The target is the C-terminal cupin domain of a type II phosphomannose isomerase from a Candidatus Woesearchaeota archaeon. The site was mostly a face of beta strands, with hydrophobic and aromatic side chains bordered by polar residues and loops.

Target sequence: MKNQDFYSEKRPWGGYTLFADNEQCSVKILEVSGQLSLQSHNYREESWYVVSGKVEVLLGPVFADLDEIKKNLETVELNVGENIFIPVKHIHTMKNLGEKSALILEVSKGEYKEDDIIRYEDIYGRVK

Starting minibinder, 63 residues: RLIDVNTPEGFNELVQVLADVAIKYGIEVLEKFVKMVEEASDGKFPMSKEEMQEIVEEIKKEQ

Here is the predicted structure of the unmutated complex.
Amino acid sequence: MKNQDFYSEKRPWGGYTLFADNEQCSVKILEVSGQLSLQSHNYREESWYVVSGKVEVLLGPVFADLDEIKKNLETVELNVGENIFIPVKHIHTMKNLGEKSALILEVSKGEYKEDDIIRYEDIYGRVK
Amino acid sequence: RLIDVNTPEGFNELVQVLADVAIKYGIEVLEKFVKMVEEASDGKFPMSKEEMQEIVEEIKKEQ
């Protein structure tokens, strides 16, 4: 069997496994042990649903100024069975609140393009 | 009825079904479920809730 049946990536915050990726949507399971980069998507929207564990999500509109971004981020705590919708062009991140990694179902739709994801790690400095 | 992910209602319904499978039966079952749904739907998710539930029951029988 080839190693390309499901795509997985490791990241500083944990990792993910891609379960489906087609013209209508993608389905991933995120394993979150730390905190994701602060990011936005230009062309894709998505839903994060807590399968196990507990997370804190930051969500807000995109602004040019990092201080304005931080002022307008809303904080949402999500437990098992709860979800949040992330529209296009919205700054978002999530961090694990538990001792064990959180498992998050991510379902997204929209077009992949090379400049879809914008990461704010260098601007933000730290994702807490 | 078919789940049309191009509508907000269909997308939310798909997300809820996938989440229910993952929460109730675990990530390994979700993996098998998604593969079976894609095969049955020709790589898409336009499948009725009844058909999705039948797939879940078939996976459980493999246990």

All structures here were modeled, so read every binding outcome as a prediction rather than a measurement. Mutations were always in the binder, and each trial was built on and compared with the current lead, initially the starting design. That design met the target through its first two helices and nearby loops.

Trial 1 combined F11E, E31K and E38Q, which I'd call a big loser for predicted binding. The variant could not be placed reliably. In helix 1, Phe11 had rested against target Val107, Ser108 and Lys109, while helix 2's Glu31 and Glu38 met target Phe6, Phe19 and Ala20. Trading an interface ring for a charge was my main suspect.

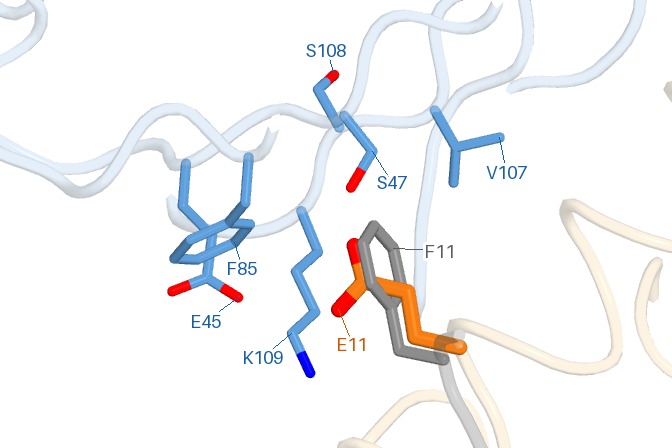
F11E near target Ser47, Phe85, Val107 and Lys109, with the old side chain gray, the new one orange and target residues blue. These views use one predicted model apiece and draw its polar contacts as dashes; only those that persist from model to model count as bonds in the text.

In trial 2, V5Q, Q16Y and I27W were likely very detrimental to predicted binding relative to the current lead. No trustworthy pose emerged. Loop residue Val5 had leaned on target Gln24, Gln16 had grazed target Tyr49, and helix 2's Ile27 had sat against target Phe19 and Ile29, where tryptophan may have been too bulky.

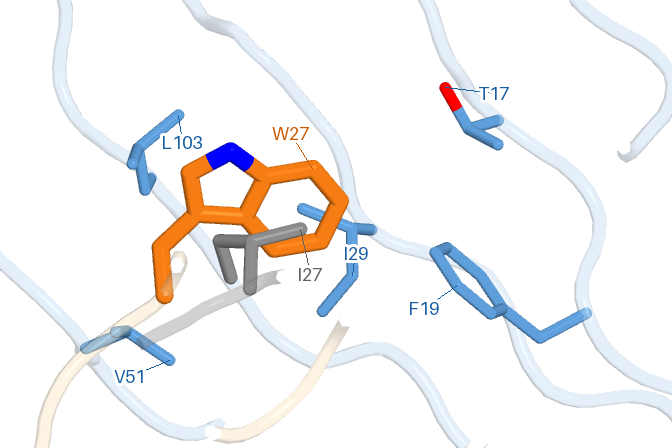
I27W beside target Phe19, Ile29 and Leu103.

Bottom line on trial 3, A19E with F45Y: poorer predicted binding. Ala19 had contacted target Tyr49, and loop residue Phe45 target Ala20 and Cys25. Neither replacement held a steady contact. The pose shifted, making new contacts elsewhere but pulling binder Leu18 off target Val27, perhaps because larger, more polar groups fitted these close quarters badly.

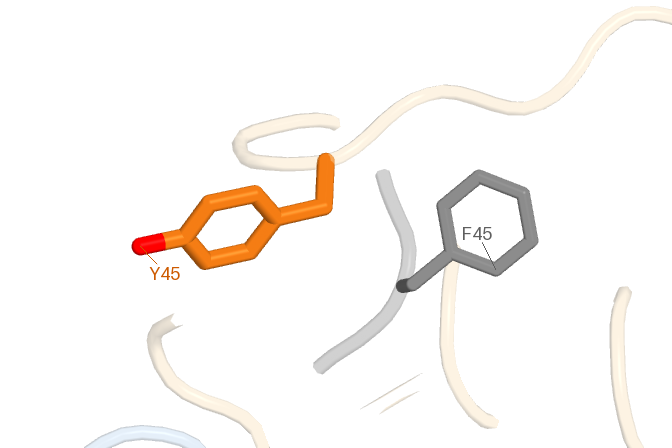
F45Y with the old binder laid onto the new pose and no target residue close enough to draw.

I'd call trial 4's N6W, L18V and F45L a heavy loss for modeled binding. The binder's placement became uncertain. Asn6 had only brushed target Lys109, but Leu18 had reached target Val27 and Phe45 had covered target Ala20 and Cys25. Shrinking both hydrophobic side chains plausibly left gaps.

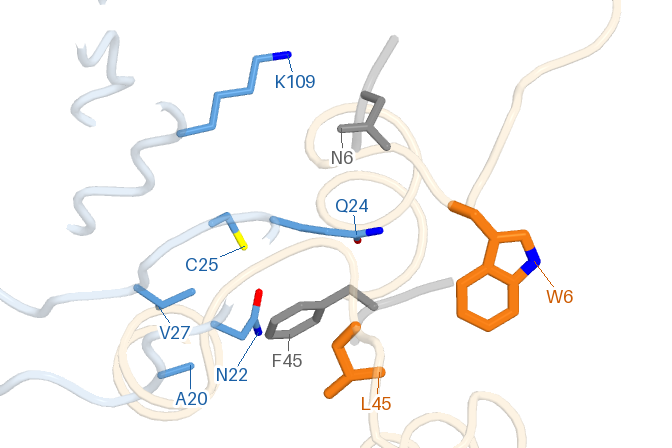
F45L and N6W laid onto the earlier pose, near target Ala20, Cys25 and Lys109.

Trial 5's I23V, E38F and K44N were likely neutral for predicted binding, so the current lead stayed. In a shifted pose, the shorter Val23 kept target Val51 but lost Val80. Phe38 met target Ala20 as glutamate had, and Asn44 only skimmed target Gln24, which lysine had lain against.

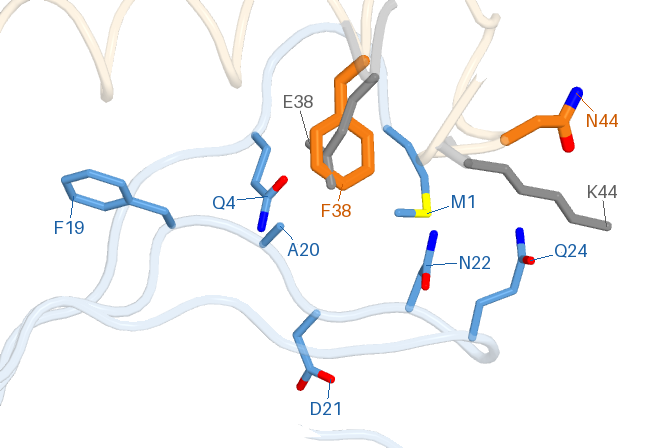
E38F and K44N near target Ala20, Asn22 and Gln24.

Bottom line on F11Y, L14F and A19G in trial 6: improved predicted binding, and all three were carried forward. The pose moved. Tyr11 kept target Val107 and Lys109, added Ser47 and Phe85, and hydrogen-bonded to Ser47 and the backbone of Ser47 and Val107. Tyrosine seemed suited to this mixed surface, offering both a ring and a hydroxyl, though its share of the gain was not isolated. Phe14, like leucine, made only glancing contact, and Gly19 eased off target Tyr49.

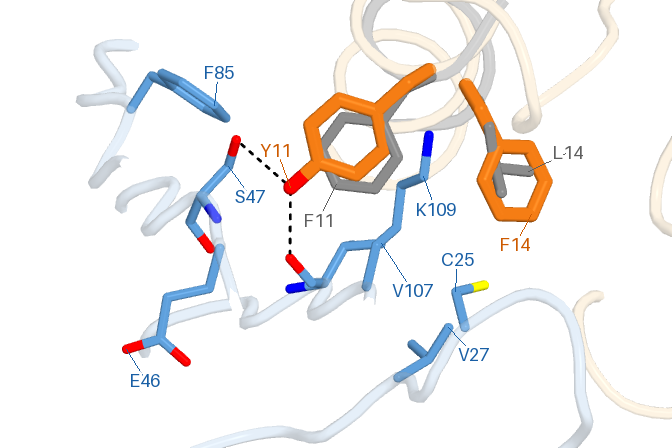
F11Y and L14F among target Cys25, Ser47, Phe85 and Val107.

I'd call N12D with E38K, trial 7, a loser for predicted binding. Asp12 gave up a faint contact with target Asn83. Glu38 had been hydrogen-bonding to target Asn22, whereas Lys38 merely brushed target Ala20 and Asp21. Binder Gly43 picked up a backbone bond to that asparagine, apparently without compensating.

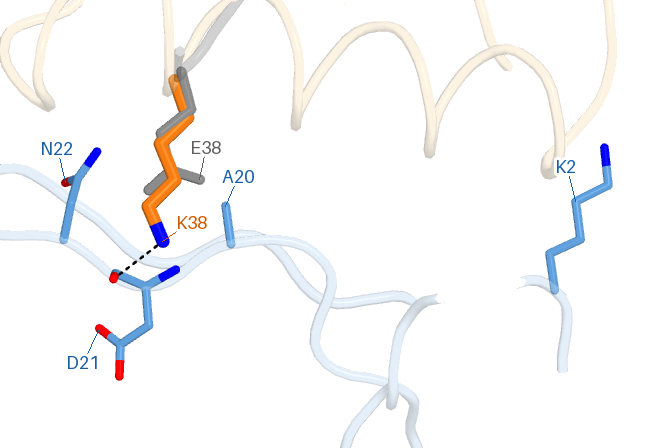
E38K near target Ala20, Asp21 and Asn22.

Trial 8's N6Y, Q16N and G19W were likely strongly detrimental to modeled binding. No dependable pose was found. Asn6 had hydrogen-bonded to target Gln24, and Gln16 had grazed target Tyr49 and Asn83. Gly19 had faced target Tyr49 and Leu105, probably with too little room for tryptophan.

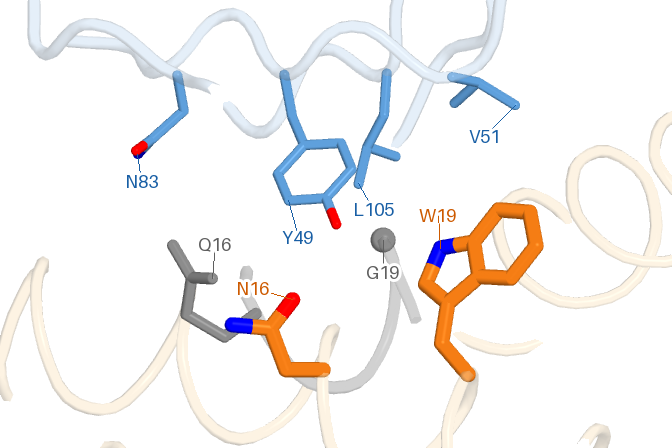
Q16N and G19W laid onto the earlier pose, near target Tyr49, Asn83 and Leu105.

Bottom line on trial 9's F14M, I23V and K44E: weaker predicted binding. Met14 settled closer against target Cys25, but Val23 lost target Tyr49 while keeping Val51 and Val80. Reversing the charge at binder position 44 removed a salt bridge to target Glu23, and binder Leu18 left target Leu105. Since I23V had appeared in a neutral trial, I would not blame it alone.

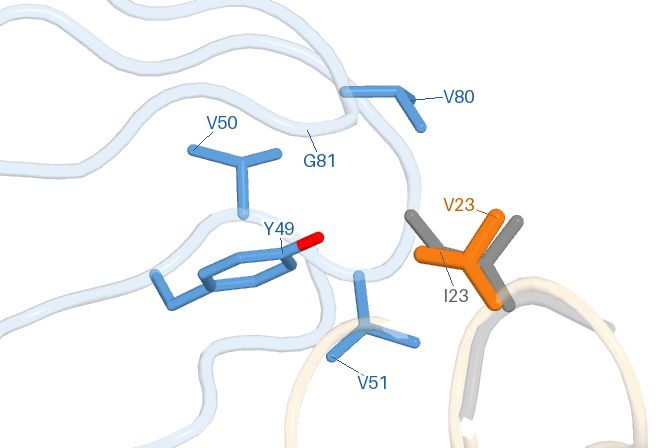
I23V facing target Tyr49, Val51 and Val80.

I'd call V17I with E31R, trial 10, a winner for predicted binding, and it became the current lead. Position 17 had no steady target contact either way, and Arg31 lay against target Phe19 just as glutamate had. Elsewhere, binder Gln16 gained a hydrogen bond to target Asn83, while binder Lys44 lost its salt bridge. Arginine can pair well with aromatic rings, but the contacts did not settle the cause.

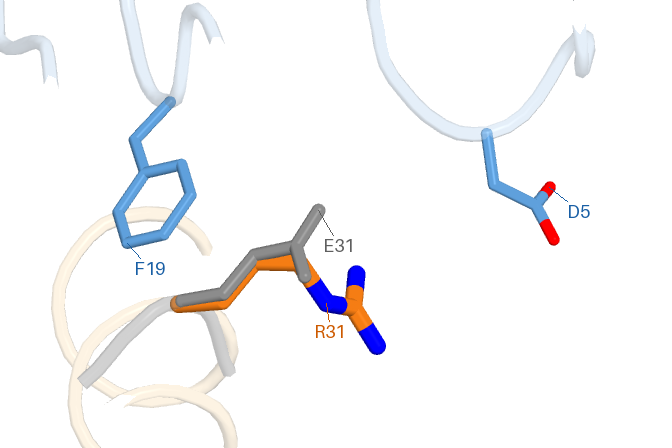
E31R beside target Asp5 and Phe19.

In trial 11, D20E, I27L and V56L were likely beneficial for modeled binding, and all were kept. Glu20 grazed target Tyr49 as aspartate had, and position 56 in helix 3 stayed clear of the interface. Leu27 retained target Ile29 but dropped Phe19 and Leu103. The contacts did not explain this gain, though leucine and glutamate generally suit helices better than isoleucine and aspartate.

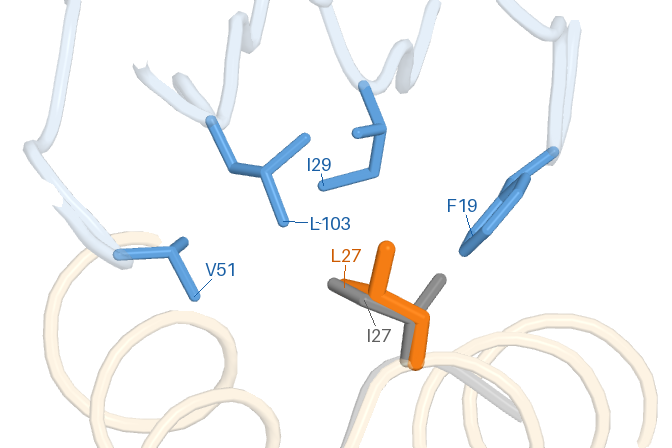
I27L near target Phe19, Ile29 and Leu103.

Bottom line on Y11N, V15I and L30D in trial 12: much poorer predicted binding. The variant had no reliable placement. Asn11 removed the ring from beside target Phe85 and Val107, and Ile15 added bulk where valine had met target Ser47, Tyr49 and Val107. Asp30 replaced a leucine lying on target Phe19 and Ile29, probably a costly place for a charge.

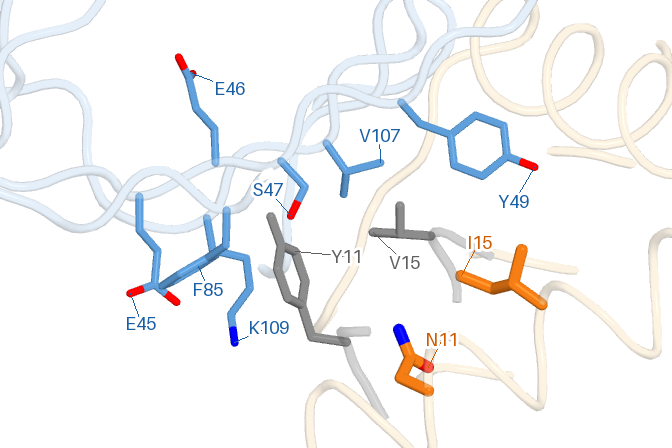
Y11N and V15I laid onto the earlier pose, near target Ser47, Tyr49, Phe85 and Val107.

I'd call trial 13's Q16G, R31I and G43H a loser for computed binding. Gly16 lost the hydrogen bond to target Asn83 and most contact with target Tyr49, and may have loosened the helix. Ile31 kept target Phe6 and Phe19, and His43 moved against target Asn22, but binder Leu30 and Val34 both came off target Phe19.

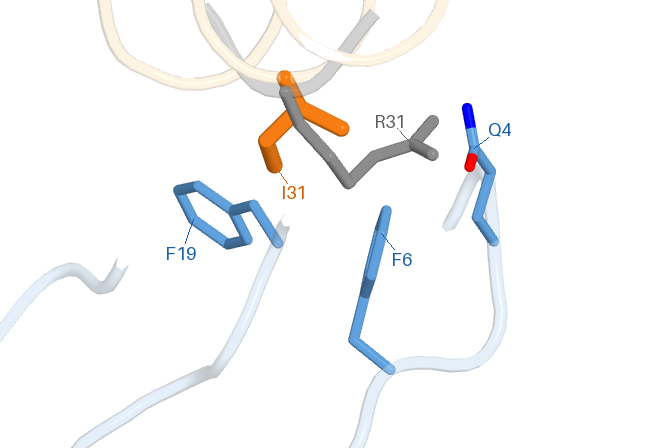
R31I beside target Phe6 and Phe19.

Trial 14's Y11W, L18F and R31Q were likely very detrimental to predicted binding. Trp11 still contacted target Phe85 and Val107 and hydrogen-bonded to Ser47, but lacked tyrosine's bonds to the target backbone. Phe18 stayed on target Val27, and Gln31 on target Phe6 and Phe19. Binder Asn6 and Gln16 lost their hydrogen bonds while binder Asn12 gained one, suggesting that the larger rings disturbed the fit.

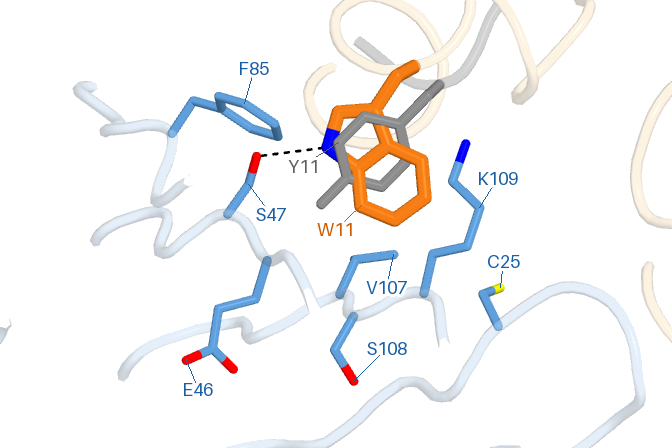
Y11W among target Ser47, Phe85, Val107 and Lys109.

Bottom line on trial 15's V5Q, K35H and G43S: far weaker predicted binding. Gln5 preserved the backbone hydrogen bond to target Lys109, His35 lost lysine's contact with target Asp5, and Ser43 drew closer to target Asn22. Binder Asn6 and Lys44 let go of target Gln24, and binder Phe45 left target Asn22. The loops may have been disturbed, but these changes hardly explained so large a drop.

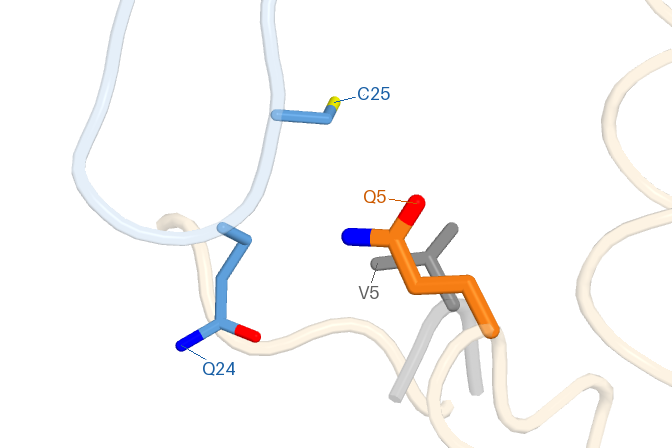
V5Q near target Gln24 and Cys25.

I'd call L18M, V34I and F45W, trial 16, a loser for predicted binding. Met18 added target Val107 to Val27, and Ile34 kept target Phe19 and Val27. Trp45 spread onto target Ala20 and Gln24 and hydrogen-bonded to Asn22. However, binder Leu30 lost target Ile29 and binder Lys44 lost target Gln24, so the extra bulk may have displaced its neighbors.

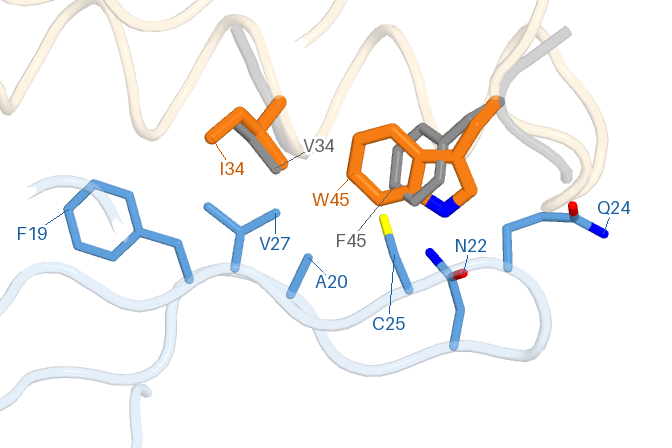
F45W and V34I near target Phe19, Asn22, Cys25 and Val27.

In trial 17, G19N, I23R and L27A were likely highly detrimental to modeled binding. Asn19 pressed against target Tyr49, Arg23 abandoned target Val51 and Val80, and Ala27 no longer reached target Ile29. Binder Val15 also left target Tyr49, and binder Gln16 lost its bond to target Asn83. I read this as lost hydrophobic cover, perhaps with crowding at position 19.

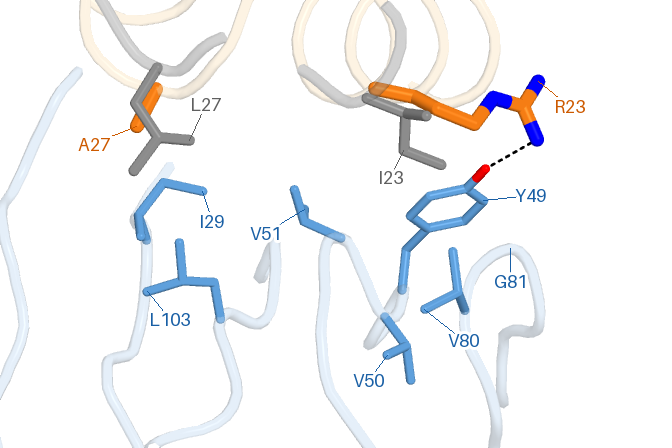
I23R and L27A near target Ile29, Tyr49, Val51 and Val80.

Bottom line on V5I, E28N and P46V in trial 18: improved predicted binding, making this the current lead. Ile5 kept the backbone bond to target Lys109 and added contact with target Gln24 and Cys25, plausibly through its extra carbon. Positions 28 and 46 had no steady target contact before or after, though indirect effects were possible. Binder Gly43 gained a backbone bond to target Asn22, while binder Asn6, Lys44 and Phe45 shed contacts with that edge.

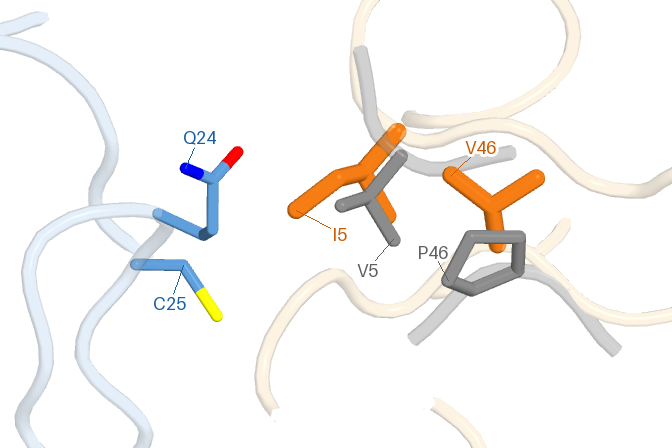
V5I and P46V, with target Gln24 and Cys25.

I'd call trial 19's Y11F, L27V and R31G neutral for predicted binding, and they were not kept. Phe11 lost the hydrogen bonds but stayed against target Ser47, Phe85, Val107 and Lys109. Val27 held target Ile29, while Gly31 only skimmed target Phe6 and Phe19. New contacts from binder Phe14, Gln16 and Lys35 may have compensated, but neither the hydroxyl nor the arginine looked essential.

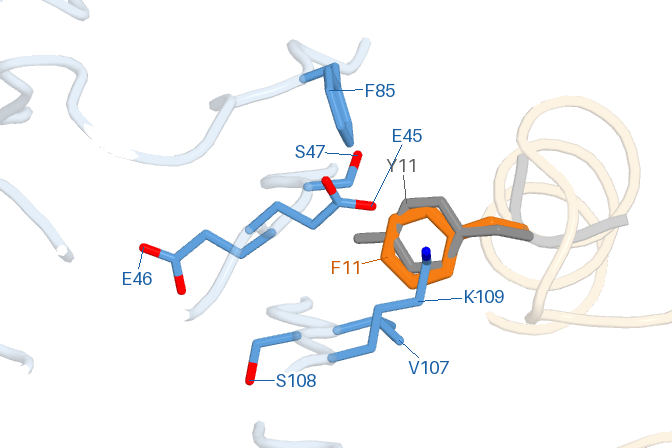
Y11F among target Ser47, Phe85, Val107 and Lys109.

The best design overall came from trial 18 and carried V5I, F11Y, L14F, V17I, A19G, D20E, I27L, E28N, E31R, P46V and V56L. Its predicted binding was far better than the start's, with a confidently modeled interface.

Final sequence: RLIDINTPEGYNEFVQILGEVAIKYGLNVLRKFVKMVEEASDGKFVMSKEEMQEILEEIKKEQ

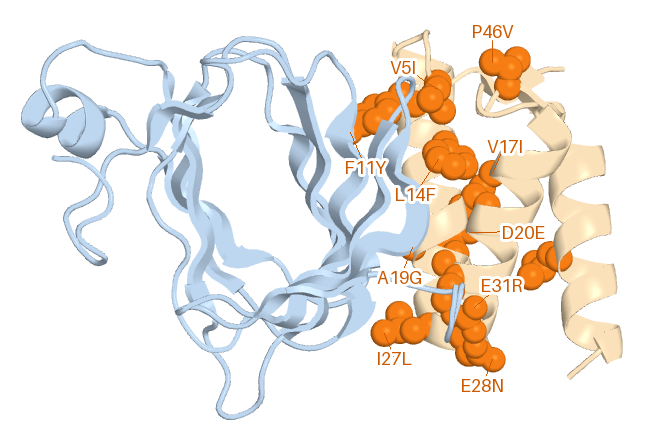
The whole final complex, with the target pale blue, the binder pale orange and side chains that differ from the start as orange spheres.

Because mutations came in groups, the preferences at each position are inferences. On helix 1, the predictions favored tyrosine or phenylalanine at binder position 11, against target Ser47, Phe85, Val107 and Lys109. They also favored Val15, Leu18, Ala22 and Ile23 covering target Val107, Val27, Tyr49 and Val51, glycine or alanine at binder position 19, and Gln16 bonding to target Asn83.

On helix 2, they favored medium aliphatic side chains at binder positions 27, 30 and 34, over target Phe19, Val27 and Ile29, with position 31 less clear-cut. At the edge, the favored arrangement had binder Ile5 and Phe45 against target Cys25, binder Glu38 and the Gly43 backbone bonding to target Asn22, and the Ile5 backbone bonding to target Lys109.

The models argued against charged or small polar residues at binder positions 11, 23 and 30, anything larger than alanine at 19, and glutamine at 5. Every variant that introduced a tryptophan was also predicted to bind worse, even when it gained contacts, so close fit appeared to matter more than bulk.